The target is ribosome-recycling factor from Erysipelotrichaceae, and the binder is a 63-residue minibinder.

Target sequence: MSKFTELAKSRMDKVISNFESNLSVIRTGRPNPNMISGIEIDYYGAPTPLSQMGQITVVEGTQLVVKLFDPSQLRAVEKAINAANLGLNAQNDGVVVRMLVPALTEATRKDLTKDVNKLLEEAKVAIRNERRDVNDLVKKDEELREDDQKRELENVQKATDDFIKHAEAIATAKNEEIMSI

Starting binder sequence: SLLSDAEVEALARRVYEATIQNGGDYREAMRALRRAAGNRVDYRRLPRVMLRVARQEAERENR

Predicted complex (target, then binder):
Amino acid sequence: MSKFTELAKSRMDKVISNFESNLSVIRTGRPNPNMISGIEIDYYGAPTPLSQMGQITVVEGTQLVVKLFDPSQLRAVEKAINAANLGLNAQNDGVVVRMLVPALTEATRKDLTKDVNKLLEEAKVAIRNERRDVNDLVKKDEELREDDQKRELENVQKATDDFIKHAEAIATAKNEEIMSI
Amino acid sequence: SLLSDAEVEALARRVYEATIQNGGDYREAMRALRRAAGNRVDYRRLPRVMLRVARQEAERENR
């Protein structure tokens, strides 16, 4: 694999990684502990993420349940989740904090798929920009013969096409998760 | 003299494990830790350390 193709793939991999990171904050229809794991609780003077306060589990595919290591914090955790503005109604029963995660409405699902598709188009633009930058390097390389330059440009284009297809598959899979529940 | 971080963690782990093995809970372990550490550790550091110990023990049990 040439240095130009490796460079193009490396830069395009970073675009995909950023795209996946941006997608990860878009909610699907399933409960996920990450929805609440980062909520901070003041625990004896230290801001402490909920993930460190106990175990967060998904129950029956519809609920998040928090079992705290220190049960004295049940009320504080209940209040923190309700104050986080996540559309959740957490309740403490003296043993755990429990909340039903509402199903996505059809209108909300459409809005989320619009967000996914917008991020996909931004990723495609970024991938094509990386193609342009690497193509410029290929054209500037004084050691490449004309035949080798043509081959390198074709290889960069093929990598570009493969990464765009990869981004589209990622977006399709995310949209299917959003629409399936 | 104050206990080092390593000494506090080791003490917390021993107390937690003994308490849980005898059917006790987190609150009982915290009381035992406070008695064992006395005034050699900052009051607010003991609960933070015990929380970390409890988390680590839960992770070990999941394996």

All the structures here are predicted models, and whether a mutation strengthens, weakens or preserves binding was likewise judged by computation, not measured.

The first mutant, p.Arg44Met + p.Arg48Glu, scores below the starting design, which stays the current lead. Both residues are on the binder's third helix. In the lead, Arg44 lies against the target's Tyr44, while Arg48 hydrogen-bonds to the backbone of that same tyrosine and rests on the target's Ala46. With both arginines replaced, the prediction no longer settles on a dependable way for the two proteins to meet. A likely reason is that neither Met nor the negatively charged Glu can stand in for the hydrogen bonding of an arginine, but the pair was changed together, so the blame can't be divided.

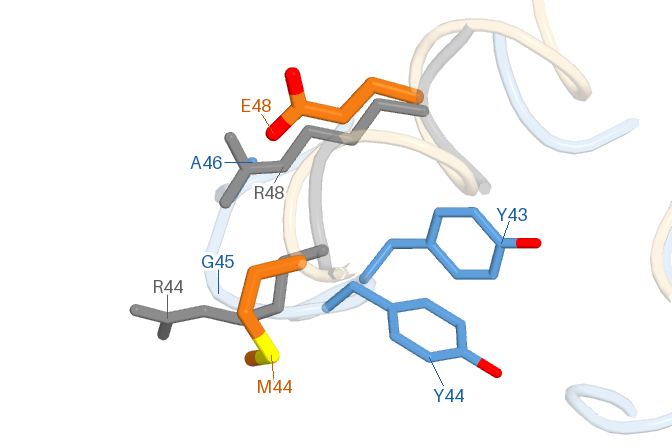
p.Arg44Met + p.Arg48Glu laid onto the earlier design's pose, with the old side chains in gray, the new ones in orange and the target's Tyr43, Tyr44, Gly45 and Ala46 in blue. Dashes in these pictures mark polar contacts in a single prediction; the text goes by what most predictions agree on, which may be fewer bonds.

p.Arg27Met scores level with the current lead, so the starting design is kept. Arg27 sits on the binder's second helix, at the edge of the interface, where it only grazes the target's Pro71 and Ser72. Met27 makes an equally light contact, now with the target's Asp70. Elsewhere, the binder's Arg48 comes to rest against the target's Tyr44. The unchanged score probably reflects how little the side chain was doing here: a charged residue with weak contacts gives way to an uncharged one with weak contacts.

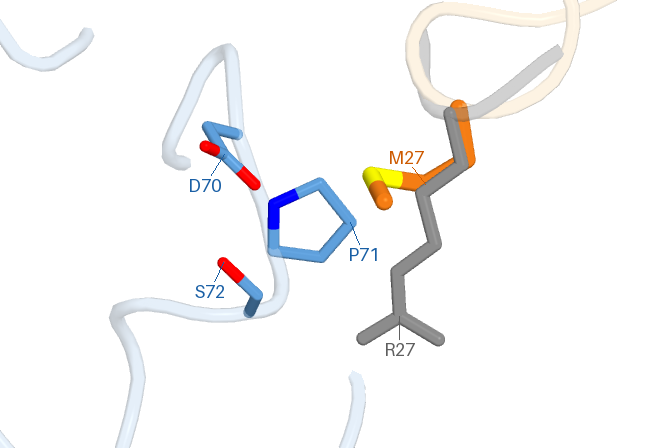
p.Arg27Met beside the target's Asp70, Pro71 and Ser72.

The triple mutant p.Arg27Glu + p.Arg44Lys + p.Ala54Ile is expected to be a weaker binder than the current lead and is not carried forward. Before the change, Arg27 skims the target's Pro71 and Ser72, Arg44 covers the target's Tyr44, and Ala54, further along the third helix, touches the target's Phe69. None of these contacts can be relied on afterward, because the predicted arrangement becomes uncertain. Arg27Glu may contribute, since it reverses a charge close to the target's acidic Asp70. That is only an inference, as the three mutations are not separated.

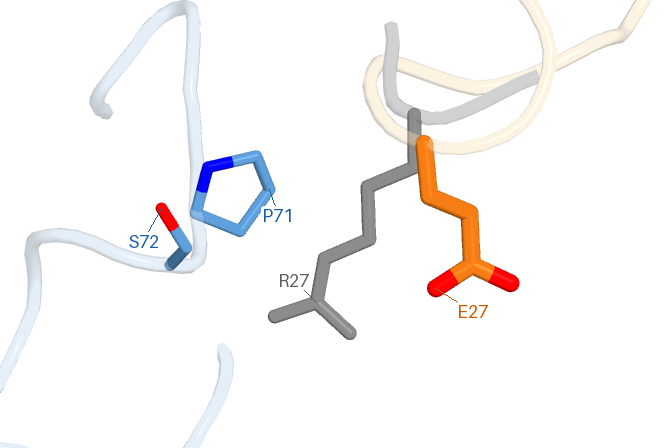
p.Arg27Glu laid onto the earlier design's pose, near the target's Pro71 and Ser72.

Next comes p.Arg34Ile + p.Leu51Phe + p.Arg55Ala, which scores below the current lead, so the starting design still stands. Leu51 is a central contact of the third helix, touching the target's Tyr43, Met53 and Phe69. One turn on, Arg55 lies along the target's Gln52 and Phe69, while Arg34 on the second helix just reaches the target's Tyr44. The mutant gives no trustworthy placement for any of the three replacements. One plausible factor is size: Ala55 is much shorter than arginine and may not reach the same two target residues. Which mutation costs most remains open.

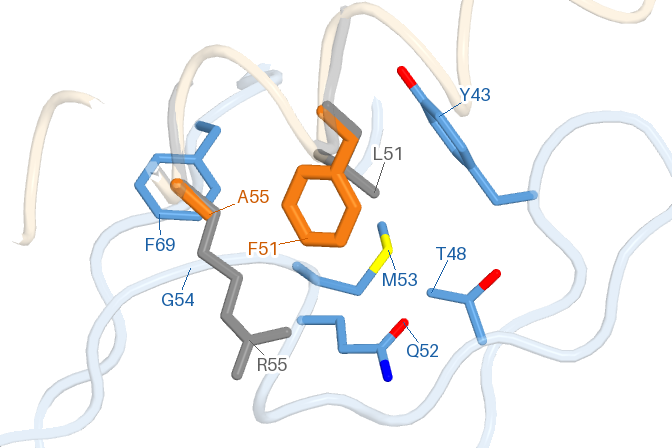
p.Leu51Phe and p.Arg55Ala laid onto the earlier design's pose, with the target's Tyr43, Thr48, Gln52, Met53, Gly54 and Phe69.

p.Met30Ile scores above the starting design and becomes the current lead. Position 30 is on the second helix, and the original Met has no lasting contact with the target. Ile30 rests against the target's Tyr43 and Tyr44. The gain comes at a price, because the binder's Tyr26 loses its hydrogen bond to the target's Tyr43, and Arg48 loses both its bond to the backbone of the target's Tyr44 and its contact with Ala46. The likely benefit is a compact, branched, nonpolar side chain set against two aromatic rings, which appears to outweigh the lost polar contacts.

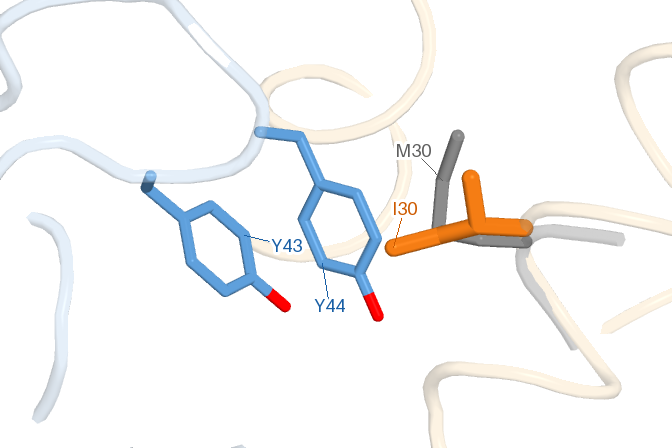
p.Met30Ile with the old binder laid onto the new pose, beside the target's Tyr43 and Tyr44.

Tried on this new lead, p.Arg55Lys is expected to be a weaker binder, and the Ile30 design is kept. Arg55, on the third helix, lies over the target's Phe69 in the lead. With Lys55, the model can no longer place the binder with confidence. This is hard to explain from chemistry alone: lysine keeps the positive charge and a long, flexible chain, so it could in principle cover the same ring. The contacts offer no clear reason for the drop.

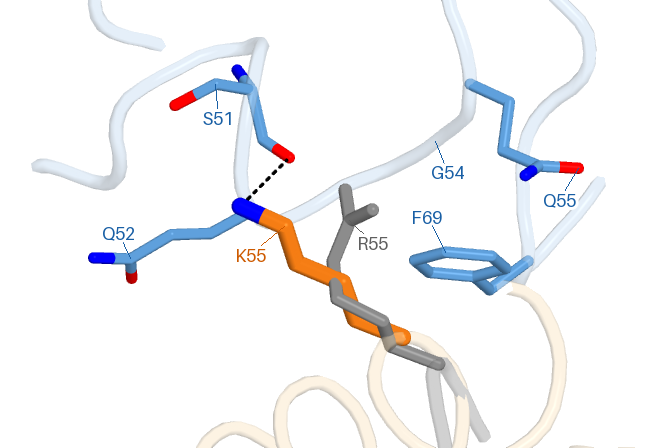
p.Arg55Lys near the target's Ser51, Gln52, Gly54, Gln55 and Phe69.

p.Tyr26Ser + p.Ala58Phe scores above the current lead and replaces it. On the second helix, Tyr26 had been lying against the target's Phe69 and Asp70. The much smaller Ser26 instead hydrogen-bonds to the target's Tyr44, Asp70 and Ser72, and also touches Tyr44. Near the end of the third helix, Ala58 had only brushed the target's Gln55 and Phe69, whereas Phe58 spreads over Gln55, Lys67, Leu68 and Phe69. The binder's Arg27 and Asn62 pick up contacts with the target's Tyr44 and Lys67, while Leu51 gives up Phe69. A small polar group among polar partners and a large aromatic one beside Phe69 both look well matched, though the two mutations share the credit.

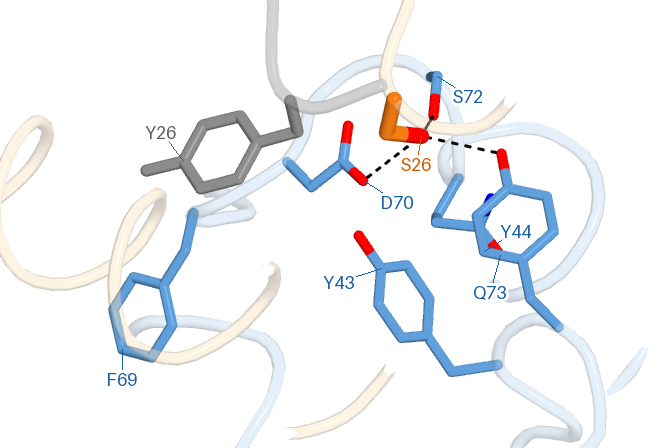
p.Tyr26Ser beside the target's Tyr43, Tyr44, Phe69, Asp70, Ser72 and Gln73.

p.Ala29Met + p.Arg48Thr + p.Arg55Lys scores below the current lead, which is retained. Position 29, on the second helix, has no steady contact with the target before or after. Arg48 gives up its contact with the target's Ala46 when it becomes Thr, while Lys55 still covers Phe69 as arginine did. The larger change is that the whole binder shifts. Tyr16 and Ile20 gain contacts around the target's Phe69, Asp70 and Pro71, but Ser26 loses all three of its hydrogen bonds. Losing that polar network probably matters, although nothing shows which mutation causes the shift.

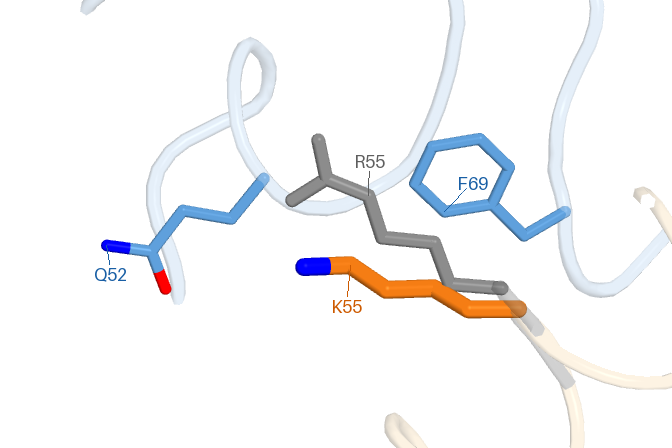
p.Arg55Lys beside the target's Gln52 and Phe69.

p.Val49Ala + p.Arg55Lys is expected to be a stronger binder than the current lead, and both mutations are carried forward. Position 49, on the third helix, makes no steady contact with the target as Val or as Ala. Lys55 keeps the contact with the target's Phe69. What changes is nearby: the backbone of the binder's Arg27 now hydrogen-bonds to the target's Tyr44, the Arg34 side chain bonds to the backbone of Tyr44, and the Arg44 side chain bonds to the backbone of Gly45. Perhaps the smaller Ala49 lets the helices settle slightly differently, but the pair was tested together, so this stays a guess.

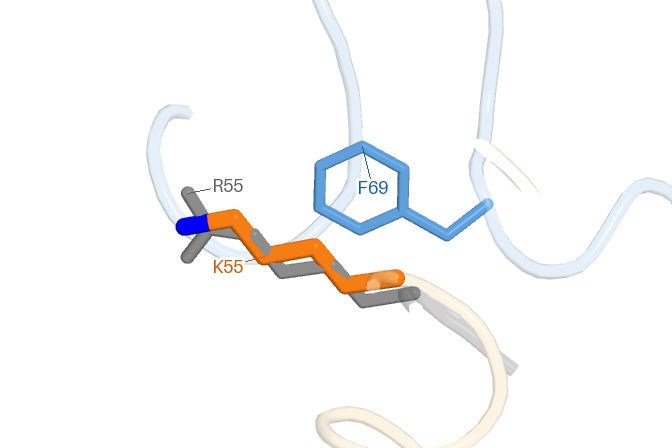
p.Arg55Lys beside the target's Phe69.

p.Arg48Thr, now tested alone, scores about the same as the current lead and is not kept. Arg48 touches the target's Ala46 and hydrogen-bonds to the backbone of Pro47. Thr48 is too short to do as much and merely grazes Ala46. The binder's Arg44 also loses its bond to the backbone of the target's Gly45. Two polar contacts disappear without a visible cost, which suggests that hydrogen bonds along this stretch add little to the predicted binding.

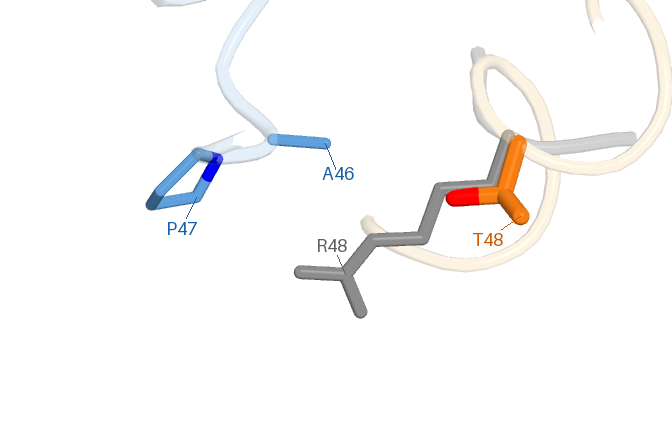
p.Arg48Thr beside the target's Ala46 and Pro47.

p.Arg27Met + p.Pro47Glu scores far below the current lead, which is unchanged. Pro47, on the third helix, is surrounded by the target's Tyr43, Tyr44 and Ala46. Arg27 lies against Tyr44 and bonds to it through its own backbone. In the mutant, the model finds no reliable position for the binder. Glu47 is the more likely culprit, as it brings a negative charge to a largely nonpolar contact, but the joint test doesn't prove it.

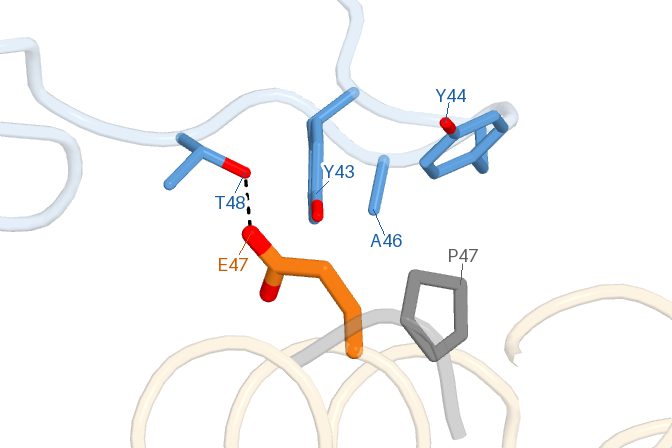
p.Pro47Glu beside the target's Tyr43, Tyr44, Ala46 and Thr48.

p.Tyr43Pro + p.Arg44Lys scores level with the current lead, so neither mutation is adopted. The binder's Tyr43 has no steady contact with the target, and nor does Pro43. Next to it, Arg44 bonds to the backbone of the target's Gly45 and rests on Ala46 and Pro47, whereas Lys44 only skims Gly45 and Ala46. The lysine retains the positive charge, which may be enough here even with looser contacts.

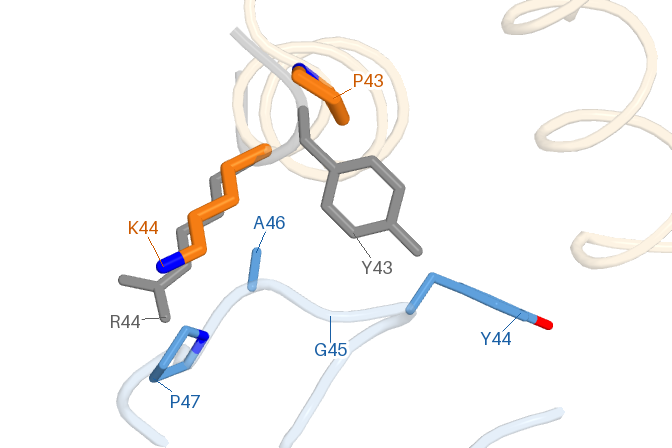
p.Tyr43Pro + p.Arg44Lys near the target's Tyr44, Gly45, Ala46 and Pro47.

p.Arg27Tyr + p.Arg44Tyr + p.Phe58Thr is expected to be a much weaker binder than the current lead and is dropped. It alters three contact points at once: Arg27 against the target's Tyr44, Arg44 along Gly45, Ala46 and Pro47, and Phe58 across Gln55, Lys67 and Phe69. The predicted complex loses its definition. Thr58 is far smaller than Phe and can't cover the same area, a plausible part of the loss, but the two lost arginines may matter as well.

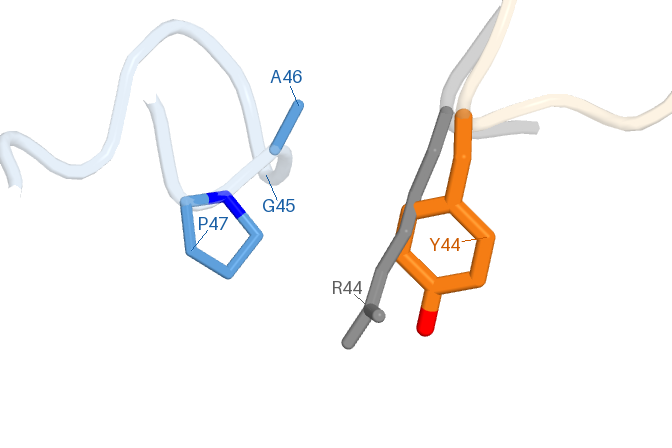
p.Arg44Tyr beside the target's Gly45, Ala46 and Pro47.

p.Ala54Ile by itself scores about the same as the current lead, which remains in place. Ala54 touches the target's Phe69 from the third helix. The larger Ile54 keeps that contact and adds Asp70, and the binder's Ile30 gains contact with the target's Tyr43. Against this, Ser26 no longer rests on Tyr44, and Leu51 lets go of Met53. The extra nonpolar bulk fits, and its gains seem to be offset by these small losses.

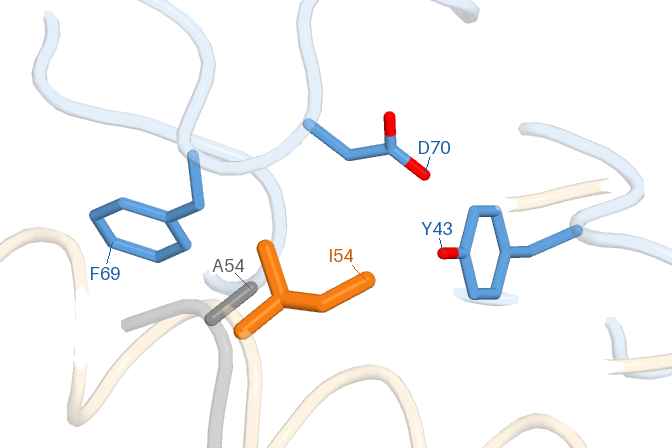
p.Ala54Ile beside the target's Tyr43, Phe69 and Asp70.

p.Tyr43Pro alone also scores level with the current lead and is not taken up. Neither residue at binder position 43 makes a steady contact with the target. The one recorded loss is next door, where Arg44 gives up its hydrogen bond to the backbone of the target's Gly45. A side chain that doesn't touch the target can plausibly be exchanged at little cost, and that single bond again seems dispensable.

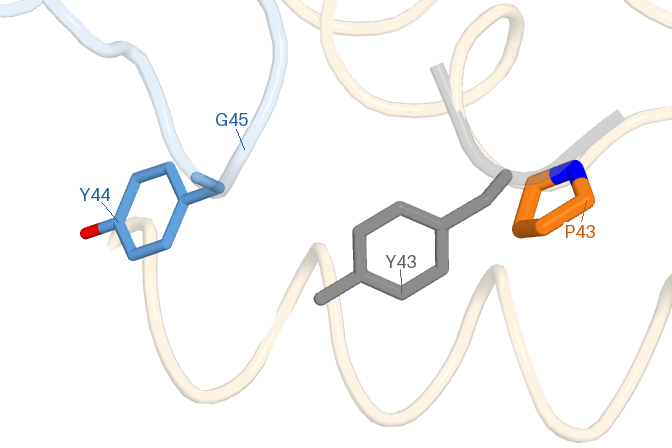
p.Tyr43Pro near the target's Tyr44 and Gly45.

p.Ser26Pro + p.Phe58Gln scores far below the current lead, which stays as it is. Ser26 holds hydrogen bonds to the target's Tyr44, Asp70 and Ser72, and Phe58 covers Gln55, Lys67 and Phe69. Neither set of contacts survives in a form the model supports. Proline has no side-chain group for hydrogen bonding, and glutamine swaps an aromatic ring for a polar chain, so both changes probably hurt. Their separate shares are unknown.

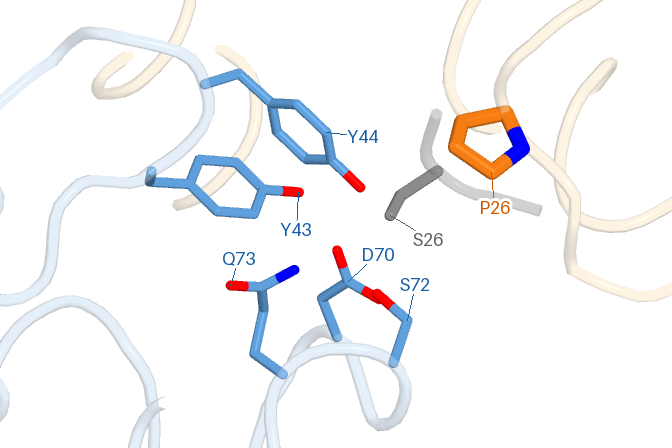
p.Ser26Pro laid onto the earlier design's pose, near the target's Tyr43, Tyr44, Asp70, Ser72 and Gln73.

p.Asn39Pro + p.Arg48Thr + p.Ala54Ile scores above the current lead and takes its place. Position 39 lies in the loop between the second and third helices and doesn't steadily touch the target in either form. Thr48 grazes the target's Ala46, and Ile54 covers Phe69 and Asp70. Arg44 loses its bond to the backbone of Gly45, and Leu51 its contact with Met53. Since Arg48Thr and Ala54Ile each leave the score level when alone, the gain may come from Asn39Pro, perhaps by stiffening the loop, or from the combination. The contacts don't decide between them.

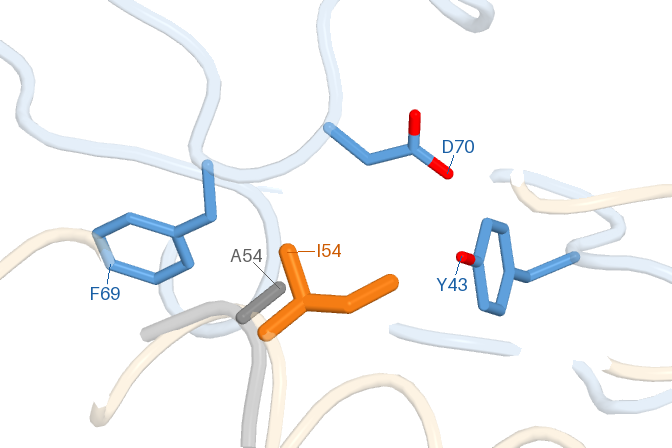
p.Ala54Ile beside the target's Tyr43, Phe69 and Asp70.

This last mutant is the best design overall. It scores far above the starting design, and its predicted interface is a confident one. It carries p.Tyr26Ser, p.Met30Ile, p.Asn39Pro, p.Arg48Thr, p.Val49Ala, p.Ala54Ile, p.Arg55Lys and p.Ala58Phe.

Final binder sequence: SLLSDAEVEALARRVYEATIQNGGDSREAIRALRRAAGPRVDYRRLPTAMLRVIKQEFERENR

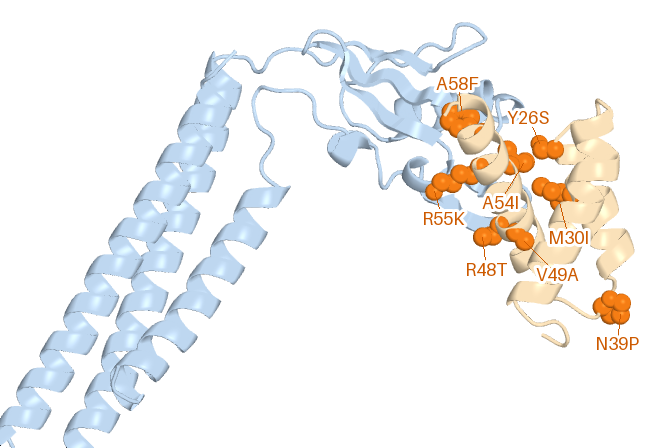
The whole final complex, with the target in pale blue, the binder in pale orange and the side chains that differ from the start as orange spheres.

For this target, the predictions favor a binder whose second and third helices together cover the target's Tyr43 and Tyr44 on one side and Phe69 and Asp70 on the other. Binder position 30 wants a compact nonpolar residue such as Ile against the two tyrosines. Leu51 and Pro47 serve the same region. Their replacements, Phe and Glu, appear only in weaker combinations, so keeping both is the cautious choice. Position 26 favors a small hydrogen-bonding residue such as Ser near Tyr44, Asp70 and Ser72, and position 58 a large aromatic one such as Phe over Gln55, Lys67 and Phe69, though these two gains arrived together. Position 54 accepts Ala or Ile. Position 55 suits a long, positively charged chain over Phe69, but Lys does well only in some backgrounds.

At the edges there is more freedom. Position 48 tolerates Thr in the later designs, position 44 tolerates Lys there, and the hydrogen bond from Arg44 to Gly45 can be lost without a predicted penalty. Position 27 is less settled: Met was neutral early on, but was later tested only alongside Pro47Glu. It seems wise to avoid negative charge at positions 27, 47 and 48, and small or polar residues at 58, although each of those warnings rests on mutations made in combination. Finally, residues that don't touch the target, such as 39 and 49, are still worth testing, since both were changed in mutants that scored higher.